# Reading a nanobody's interface with a thioesterase domain

The surface this nanobody covered was a patchwork: the target's N-terminal helix, the end of another helix with the loop that follows, and the C-terminal tail. The target was a thioesterase domain-containing protein from Micrococcales.

Target sequence: MSTARDLVQALHDSDAVSASLGISIDSVEAGRVALRMPVADAMANGHGLVHGGYLFLLADTAFAYSCVSLGRPSVTRTADIAFLAPGRAGSELVARAEARTEAGRTTIVDVRVTQGDELLAEFRGHGTLVSR

Starting nanobody: QVQLQESGGGLVQAGGSLRLSCAASGTKFEFEIDGWYRQAPGKEREFVAAILDDFFIVYADSVKGRFTISRDNAKNTVYLQMNSLKPEDTAVYYCAVFGAKKNDDKSSLYWGQGTQVTVSS

This is the structural model for those sequences.
Amino acid sequence: MSTARDLVQALHDSDAVSASLGISIDSVEAGRVALRMPVADAMANGHGLVHGGYLFLLADTAFAYSCVSLGRPSVTRTADIAFLAPGRAGSELVARAEARTEAGRTTIVDVRVTQGDELLAEFRGHGTLVSR
Amino acid sequence: QVQLQESGGGLVQAGGSLRLSCAASGTKFEFEIDGWYRQAPGKEREFVAAILDDFFIVYADSVKGRFTISRDNAKNTVYLQMNSLKPEDTAVYYCAVFGAKKNDDKSSLYWGQGTQVTVSS
């Protein structure tokens, strides 16, 4: 088992938010993390569509785990998300994070959120190392 | 060249305590995650604990509440306080550093030589 997987797994095991939402690790490589989240009926907004906040939460989690997989545990400094299509109950959301830049104390990671074959959101996070 | 040297291993009765140390020498890191792994006979090396600083500390489930990782930056030394030891904790314990040296673009993984911990029942 790789060091990247070990660190992400240990962080995930203590991540109560992820546990409460059923978020699971699909894969971990250095700078590349895939997560899954089941969609409960209670996650829908008043129009029967998954609340965008859950898409953001999942993407932000994948972003954070991707930073840890690089040995760069980070706090989110900024993040942008584009919501491209609605999510629906019935199948899992998948977030795939890919780190793009490691520069000094900054890590930039792109995350794509999908449901089946449909792209629901694109996310870019800028993280700063949690230490000093 | 980066060198990691573990110390503090030994034989202890179940329920006892040991404190492992890992002193680092050679090239300084711009940042680093310090960690401990262990390997029991016939088993794969497994993760125990890791620390970047006071804000990032993680443990394997099997040691939570019993082991504490810490770092003394002035001494460039990482510690593993092991309390309530069990026979299942018997292993060679390895210090690890996941860090970036000055002028390196990416982090690399460095290992110590290991120190034996034996917990008798």
């Amino acid at each position: 088992m790789s060091t990247a997987r070990d660190l992400v797994q240990a962080l995930h095991d203590s991540d109560a938010v992820s546990a409460s939402l059923g978020i699971s690790i699909d894969s971990v490589e250095a700078g590349r993390v895939a997560l899954r989240m089941p969609v409960a009926d209670a996650m829908a907004n008043g129009h029967g569509l998954v609340h965008g906040g859950y898409l953001f939460l999942l993407a932000d989690t994948a972003f954070a785990y991707s930073c840890v997989s690089l040995g760069r545990p980070s706090v989110t400094r900024t993040a942008d998300i584009a919501f491209l299509a609605p999510g629906r109950a019935g199948s899992e959301l998948v977030a795939r994070a890919e780190a793009r830049t490691e520069a000094g104390r900054t890590t930039i990671v792109d995350v794509r959120v999908t449901q089946g074959d449909e792209l629901l959101a694109e996310f870019r996070g800028h993280g700063t190392l949690v230490s000093r | 060249q980066v060198q990691l040297q573990e110390s503090g291993g030994g034989l202890v009765q179940a329920g006892g305590s040991l404190r492992l140390s890992c002193a680092a020498s050679g090239t300084k890191f711009e940042f680093e995650i310090d960690g401990w792994y262990r390997q029991a006979p016939g088993k794969e090396r497994e993760f125990v604990a890791a620390i970047l600083d006071d804000f990032f500390i993680v443990y394997a489930d099997s040691v939570k509440g019993r082991f504490t990782i810490s770092r003394d930056n002035a001494k460039n030394t990482v510690y593993l306080q092991m309390n309530s030891l069990k026979p299942e904790d018997t292993a060679v314990y390895y210090c690890a550093v996941f860090g970036a040296k000055k002028n390196d673009d990416k982090s690399s993984l460095y290992w110590g030589q290991g120190t034996q911990v034996t917990v008798s029942s």

No experiment lies behind these structures or binding outcomes; all are predictions. Numbering runs sequentially along each chain, without an antibody scheme. Replacements always belong to the binder, and in each contact I name the binder's residue first. Each mutant was built on, and compared with, the best design so far, called the reference.

## The CDRs against the target's loop and tail

Carrying L52D+D53A+L109T, the binder was predicted to attach far less firmly. In CDR2, Leu52 had rested on the target's Pro73, Leu129 and Ser131, and Asp53 on Ser131; in CDR3, Leu109 had touched Thr3. A charge on that largely nonpolar CDR2 site may have been costly, but the mutant had no reliable pose to inspect.

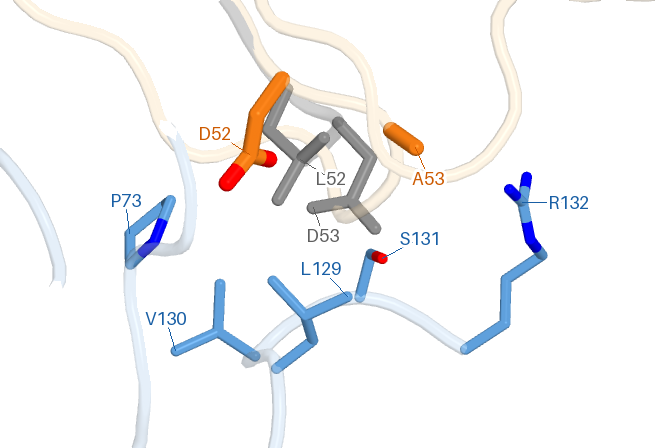
L52D+D53A laid onto the earlier pose near Pro73 and Leu129 to Arg132, with old side chains gray, new ones orange and target residues blue. These views use one predicted model apiece and draw its polar contacts as dashes; the text goes by what most predictions agree on, which may be fewer bonds.

If I had to sum up the prediction for I33L+V58Y+L109I, I'd say much worse. In CDR1, Leu33 kept the target's Gly71 but traded Pro73 for Leu7, while Tyr58 and Ile109 retained their predecessors' partners. Framework Tyr37 lost its hydrogen bond to Asp6. New hydrogen bonds arose elsewhere, so the contacts did not readily explain so large a loss.

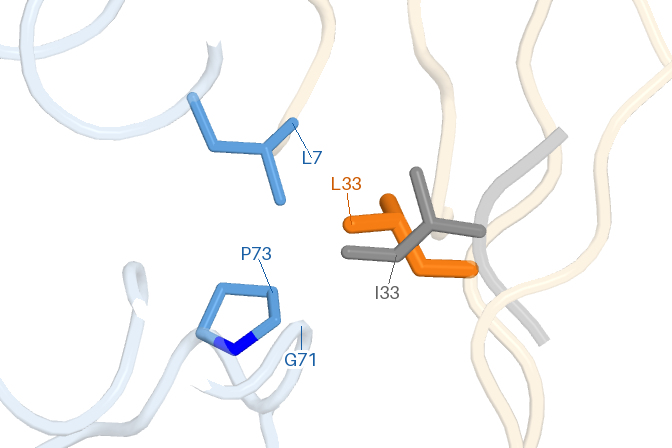
I33L beside the target's Leu7, Gly71 and Pro73.

Introduced into the binder, I33V+K102S+K106T compromised the predicted affinity. The smaller Val33 still met the target's Gly71 and Pro73. Neither CDR3 lysine had held a steady contact, although Lys106 had grazed the target's Glu102, and neither replacement made one. The cause remained unclear.

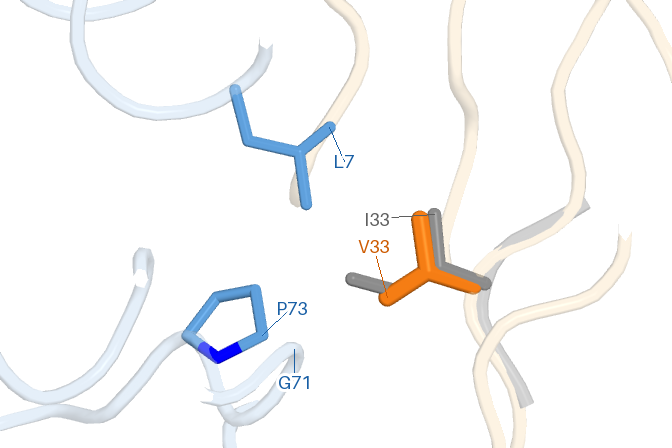
I33V with the target's Leu7, Gly71 and Pro73.

With L52F+D53F+K106G, the modelled complex was much less stable. Phe52 kept the target's Pro73 and found Val68 but left Leu129 and Ser131; Phe53 spread over Pro73, Val130 and Ser131; Gly106 made no lasting contact. The pose shifted, and Tyr37 lost its bond to Asp6. Two adjacent new rings may have been too bulky together.

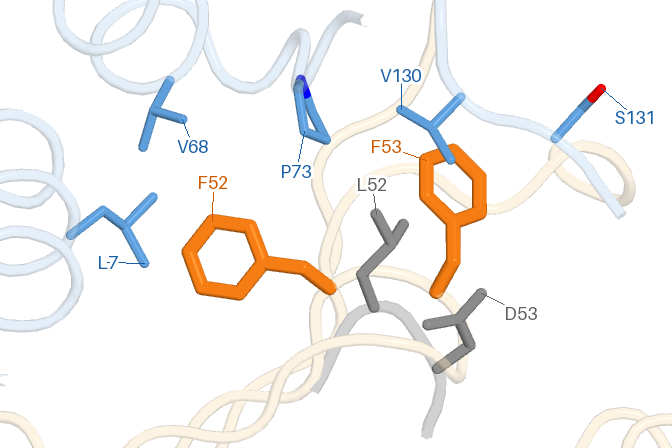
L52F+D53F near the target's Val68, Pro73, Val130 and Ser131, with the old binder laid onto the new pose.

The predicted outcome for F31N, against the reference, was a heavy loss. In CDR1, Phe31 had lain against the target's Arg72 and Leu129, whereas Asn31 held nothing steadily. A small polar amide presumably could not replace the ring's broad nonpolar surface.

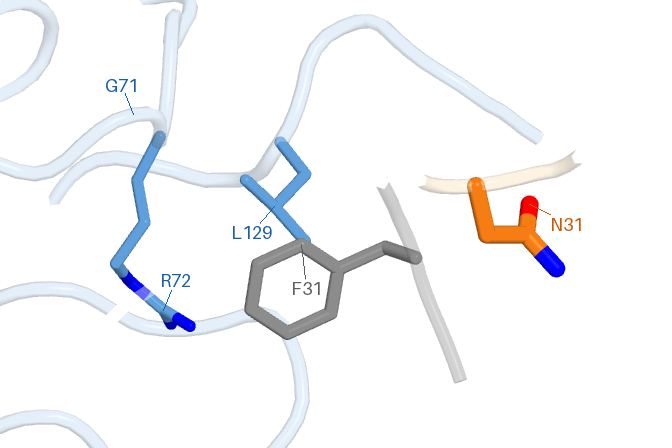
F31N near the target's Gly71, Arg72 and Leu129.

With the reference as baseline, I33G+F55S+S107I lowered predicted affinity. Gly33 gave up the target's Gly71 and Pro73, and Ser55 only brushed Val130, where the CDR2 phenylalanine had packed. Ile107 in CDR3 settled on Leu70, but the pose moved. One added contact apparently did not repay the removal of two hydrophobic side chains.

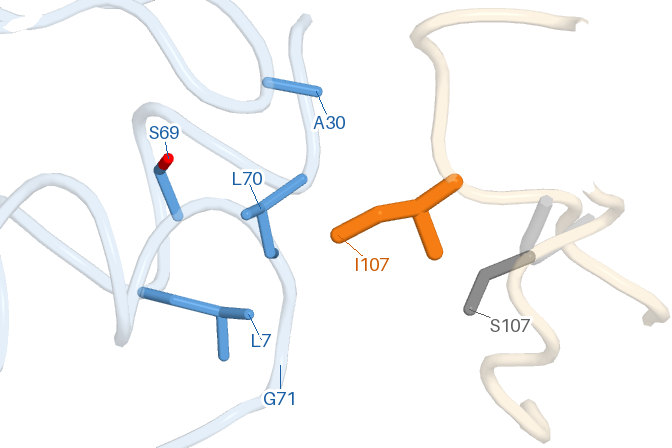
S107I near the target's Leu7, Ala30 and Ser69 to Gly71, with the old binder laid onto the new pose.

Carrying L52D+F56Y+S107V, the binder was expected to hold less firmly. Asp52 lost all of the leucine's contacts, and Tyr56 left the target's Val68 and Pro73 for Ala16. Val107 packed against Leu7, Gly71 and Pro73, with a backbone-to-backbone hydrogen bond to Gly71. This was a different pose, perhaps because a more polar CDR2 no longer suited its original site.

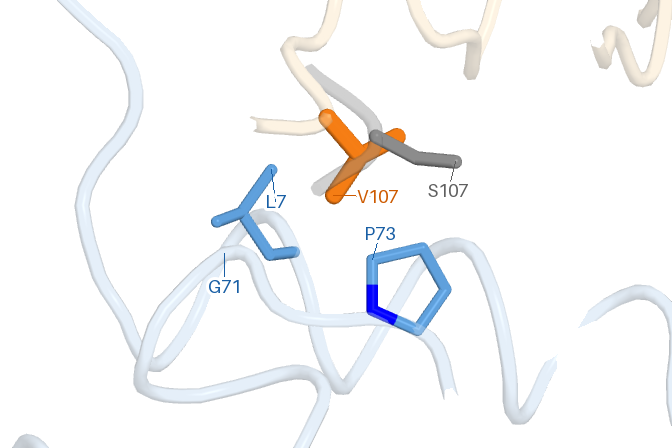
S107V with the target's Leu7, Gly71 and Pro73, the old binder laid onto the new pose.

In a word, the prediction for D53G was worse. Asp53 had leaned on the target's Ser131, while glycine merely skimmed Pro73 and Val130. Neighboring Leu52 also lost Ser131, and Tyr37 its bond to Asp6. Glycine's flexibility may have loosened a loop that the aspartate helped position.

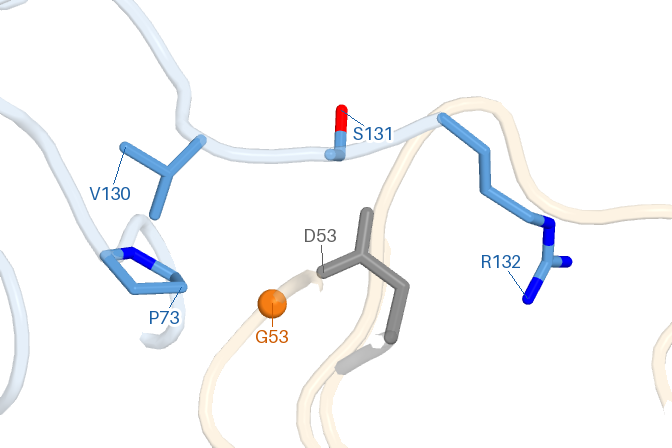
D53G near the target's Pro73, Val130, Ser131 and Arg132.

## The N-terminal helix and the neighboring loop

Introduced alone, L109T improved the predicted affinity, and this mutant became the reference. Leucine had simply packed on the target's Thr3; threonine hydrogen-bonded to it, suggesting that a small hydroxyl suited this polar partner. Elsewhere, Phe98 gained Ala4, Ile33 gained Leu7, and Asp54 formed a salt bridge with Arg132. The same replacement had been in the first mutant, whose loss now pointed toward its CDR2 changes.

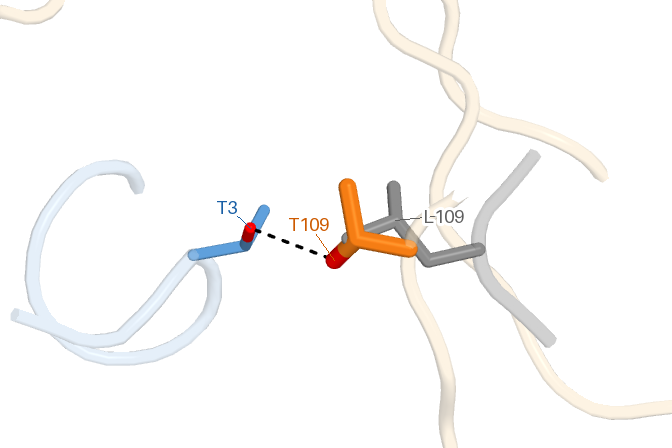
L109T beside the target's Thr3.

Once the binder acquired F56Y, the computed complex was far less stable. Phe56 had packed on the target's Val68 and Pro73; tyrosine moved to Leu11 and hydrogen-bonded to Ser14. Asp54 lost its salt bridge to Arg132, though Asp34 gained one. As in the earlier Tyr56 mutant, the ring left its nonpolar site, which probably accommodated a hydroxyl poorly.

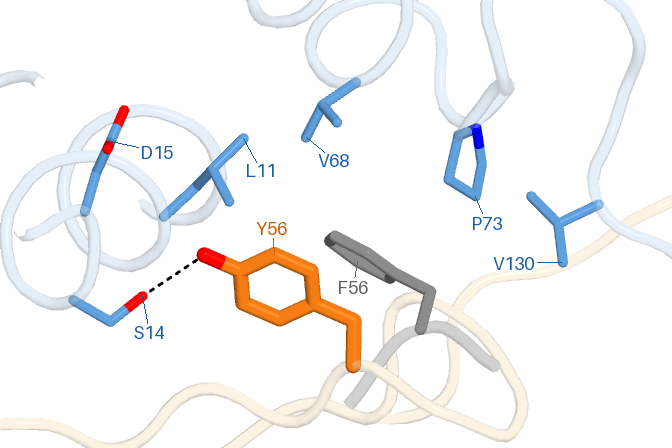
F56Y among the target's Leu11, Ser14, Val68 and Pro73.

The predicted result of F31Y+D53W+Y59D was a large loss. Phe31 had been covering the target's Gly104 and Leu129, but Tyr31 found no stable partner. Trp53 exchanged Ser131 and a hydrogen bond to Arg132's backbone for Leu129 and a bond to Gly71's backbone. Position 59 in CDR2 still only grazed Ala10. The pose shifted, plausibly to make room for the larger side chains.

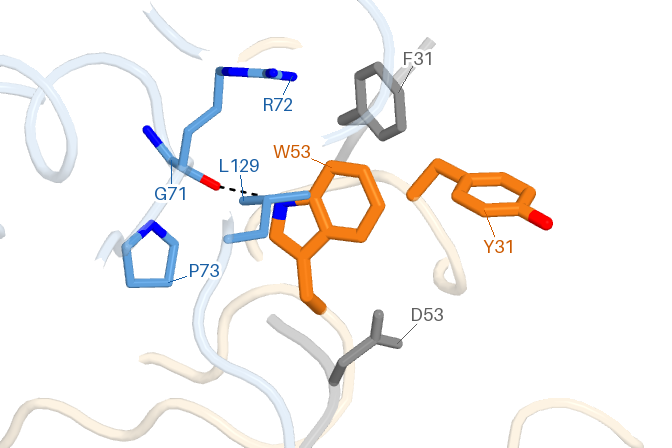
D53W+F31Y near the target's Gly71, Arg72, Pro73 and Leu129, with the old binder laid onto the new pose.

Relative to the reference, L52F+F98Y+A100Y raised predicted affinity, and all three were carried forward. Phe52 kept the target's Pro73 and Leu129 and added Val130 and Arg132, bonding to the latter through the backbone. In CDR3, Tyr98 retained Thr3, Ala4, Leu7 and Gly71 and hydrogen-bonded to Ser69's backbone. Tyr100 reached Ala30 and Leu70, where alanine had held nothing. Wider aromatic coverage probably helped, though no replacement could claim sole credit. Unlike in the earlier Phe52 mutant, Asp53 remained alongside.

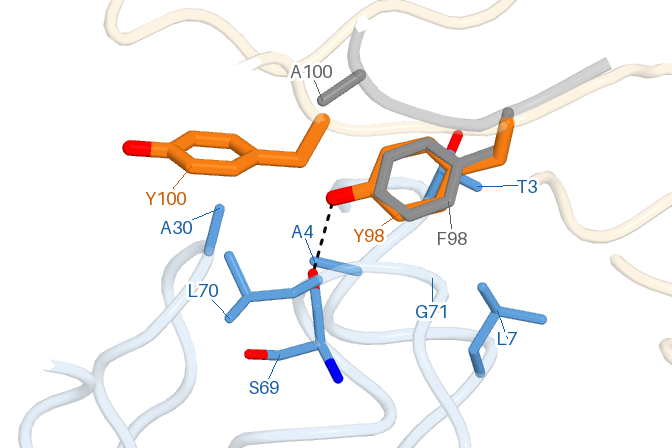
F98Y+A100Y with the target's Thr3, Ala4, Leu7, Ala30 and Ser69 to Gly71.

## The rim around the target's Glu102 and Ala30

Carrying K102D, the binder was predicted to attach about as firmly, so the reference stood. Its Lys102 had hydrogen-bonded to the backbone of the target's Arg100 and packed on the target's Glu102. Aspartate lost the bond and kept the packing, despite the like charge. Perhaps surrounding water softened the repulsion.

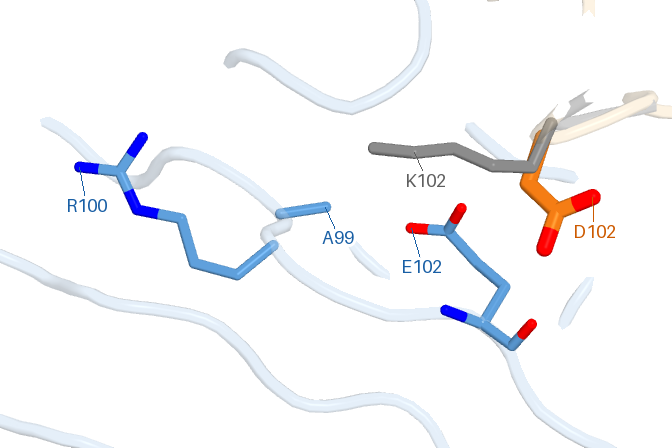
K102D beside the target's Ala99, Arg100 and Glu102.

My one word for the prediction on I33V+V58L+K102S would be neutral, and it was not adopted. Val33 kept the target's Leu7 and Gly71 but lost Pro73, while Leu58 added Leu7 to Ala10 and Leu11. Ser102 dropped the bond to Arg100 but still touched the target's Glu102. Small gains and losses may have cancelled.

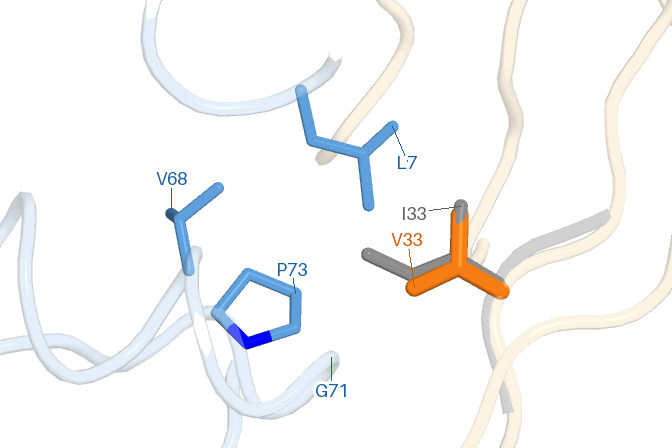
I33V near the target's Leu7, Val68, Gly71 and Pro73.

Introduced together, I57A+D105K+S107D improved the computed affinity and gave a new reference. Neither position 57 in CDR2 nor 105 in CDR3 held the target before or after. Asp107 packed on the target's Ala30, which serine had only brushed. Asp54 regained a salt bridge to Arg132, while Glu32 and Phe52 lost contacts with that arginine. The benefit may have been indirect, through loop shape; the contacts did not settle it.

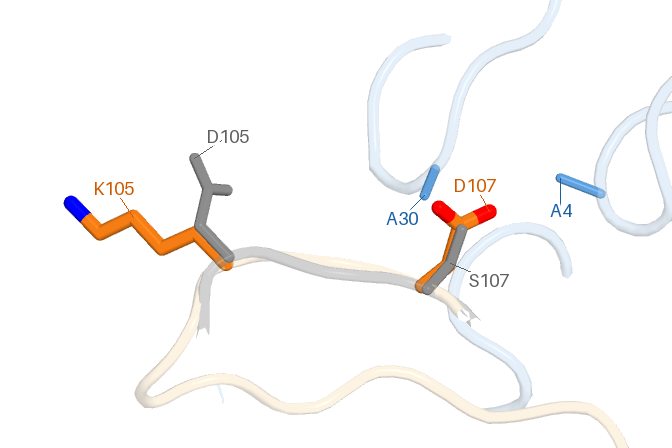
S107D+D105K with the target's Ala4 and Ala30.

With F31I+F55Y+Y100I, the modelled complex was less stable. Ile31 left the target's Gly104 and Leu129 for Leu70, Gly71 and Arg72. Tyr55 kept its packing on the tail and added a hydrogen bond to Val130's backbone. Ile100 retained Leu70 but lost Ala30 and Glu102, and Phe52 slipped off Leu129 and Val130. Losing two rings seemed to outweigh the new bond.

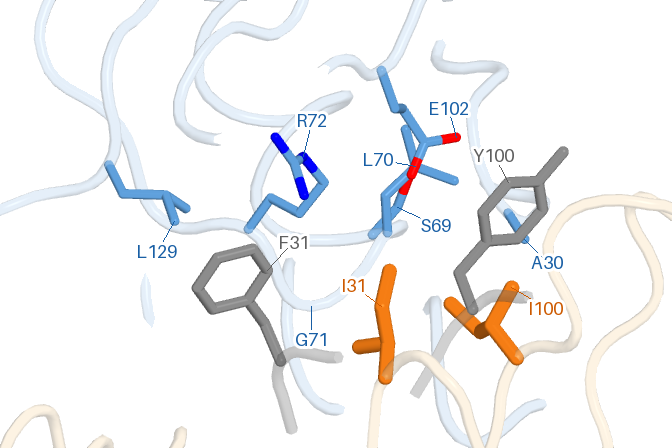
F31I+Y100I near the target's Ala30, Leu70 to Arg72, Glu102 and Leu129.

## The whole interface

The best design carried L52F+I57A+F98Y+A100Y+D105K+S107D+L109T. It was predicted to bind far better than the starting nanobody, with a confidently modelled interface.

Final sequence: QVQLQESGGGLVQAGGSLRLSCAASGTKFEFEIDGWYRQAPGKEREFVAAIFDDFFAVYADSVKGRFTISRDNAKNTVYLQMNSLKPEDTAVYYCAVYGYKKNDKKDSTYWGQGTQVTVSS

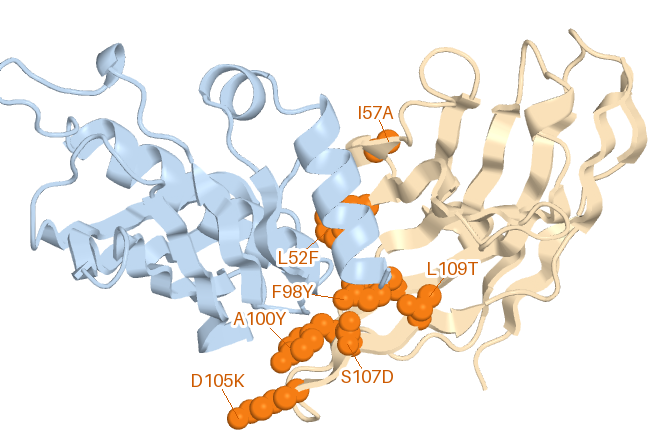
The final complex, with the target pale blue, the binder pale orange and side chains that differ from the start as orange spheres.

For the target's Pro73 and tail, the predictions favored nonpolar rings: binder Phe31 on Gly104 and Leu129, Phe52 and Phe56 on Pro73 and Val130, and Phe55 along the tail. They also favored keeping Asp53, with Asp54 placed to pair with the target's Arg132.

Along the target's N-terminal helix, they favored a small hydroxyl at binder position 109 for Thr3 and aliphatic side chains at 33 and 58, with framework Tyr37 bonding to Asp6 and Phe47 packing nearby. Tyr98 linked that helix to Ser69's backbone, and Tyr100 covered Ala30 and Leu70, although these tyrosines and Phe52 were supported only as a group. Binder position 102 tolerated either charge.

The clearest things to avoid, by these predictions, were asparagine at 31, glycine at 53 and tyrosine at 56, each tested alone. Aspartate at 52 and large rings at 53 also fared poorly, though only in combinations. A new hydrogen bond did not appear to compensate when a ring left its nonpolar site.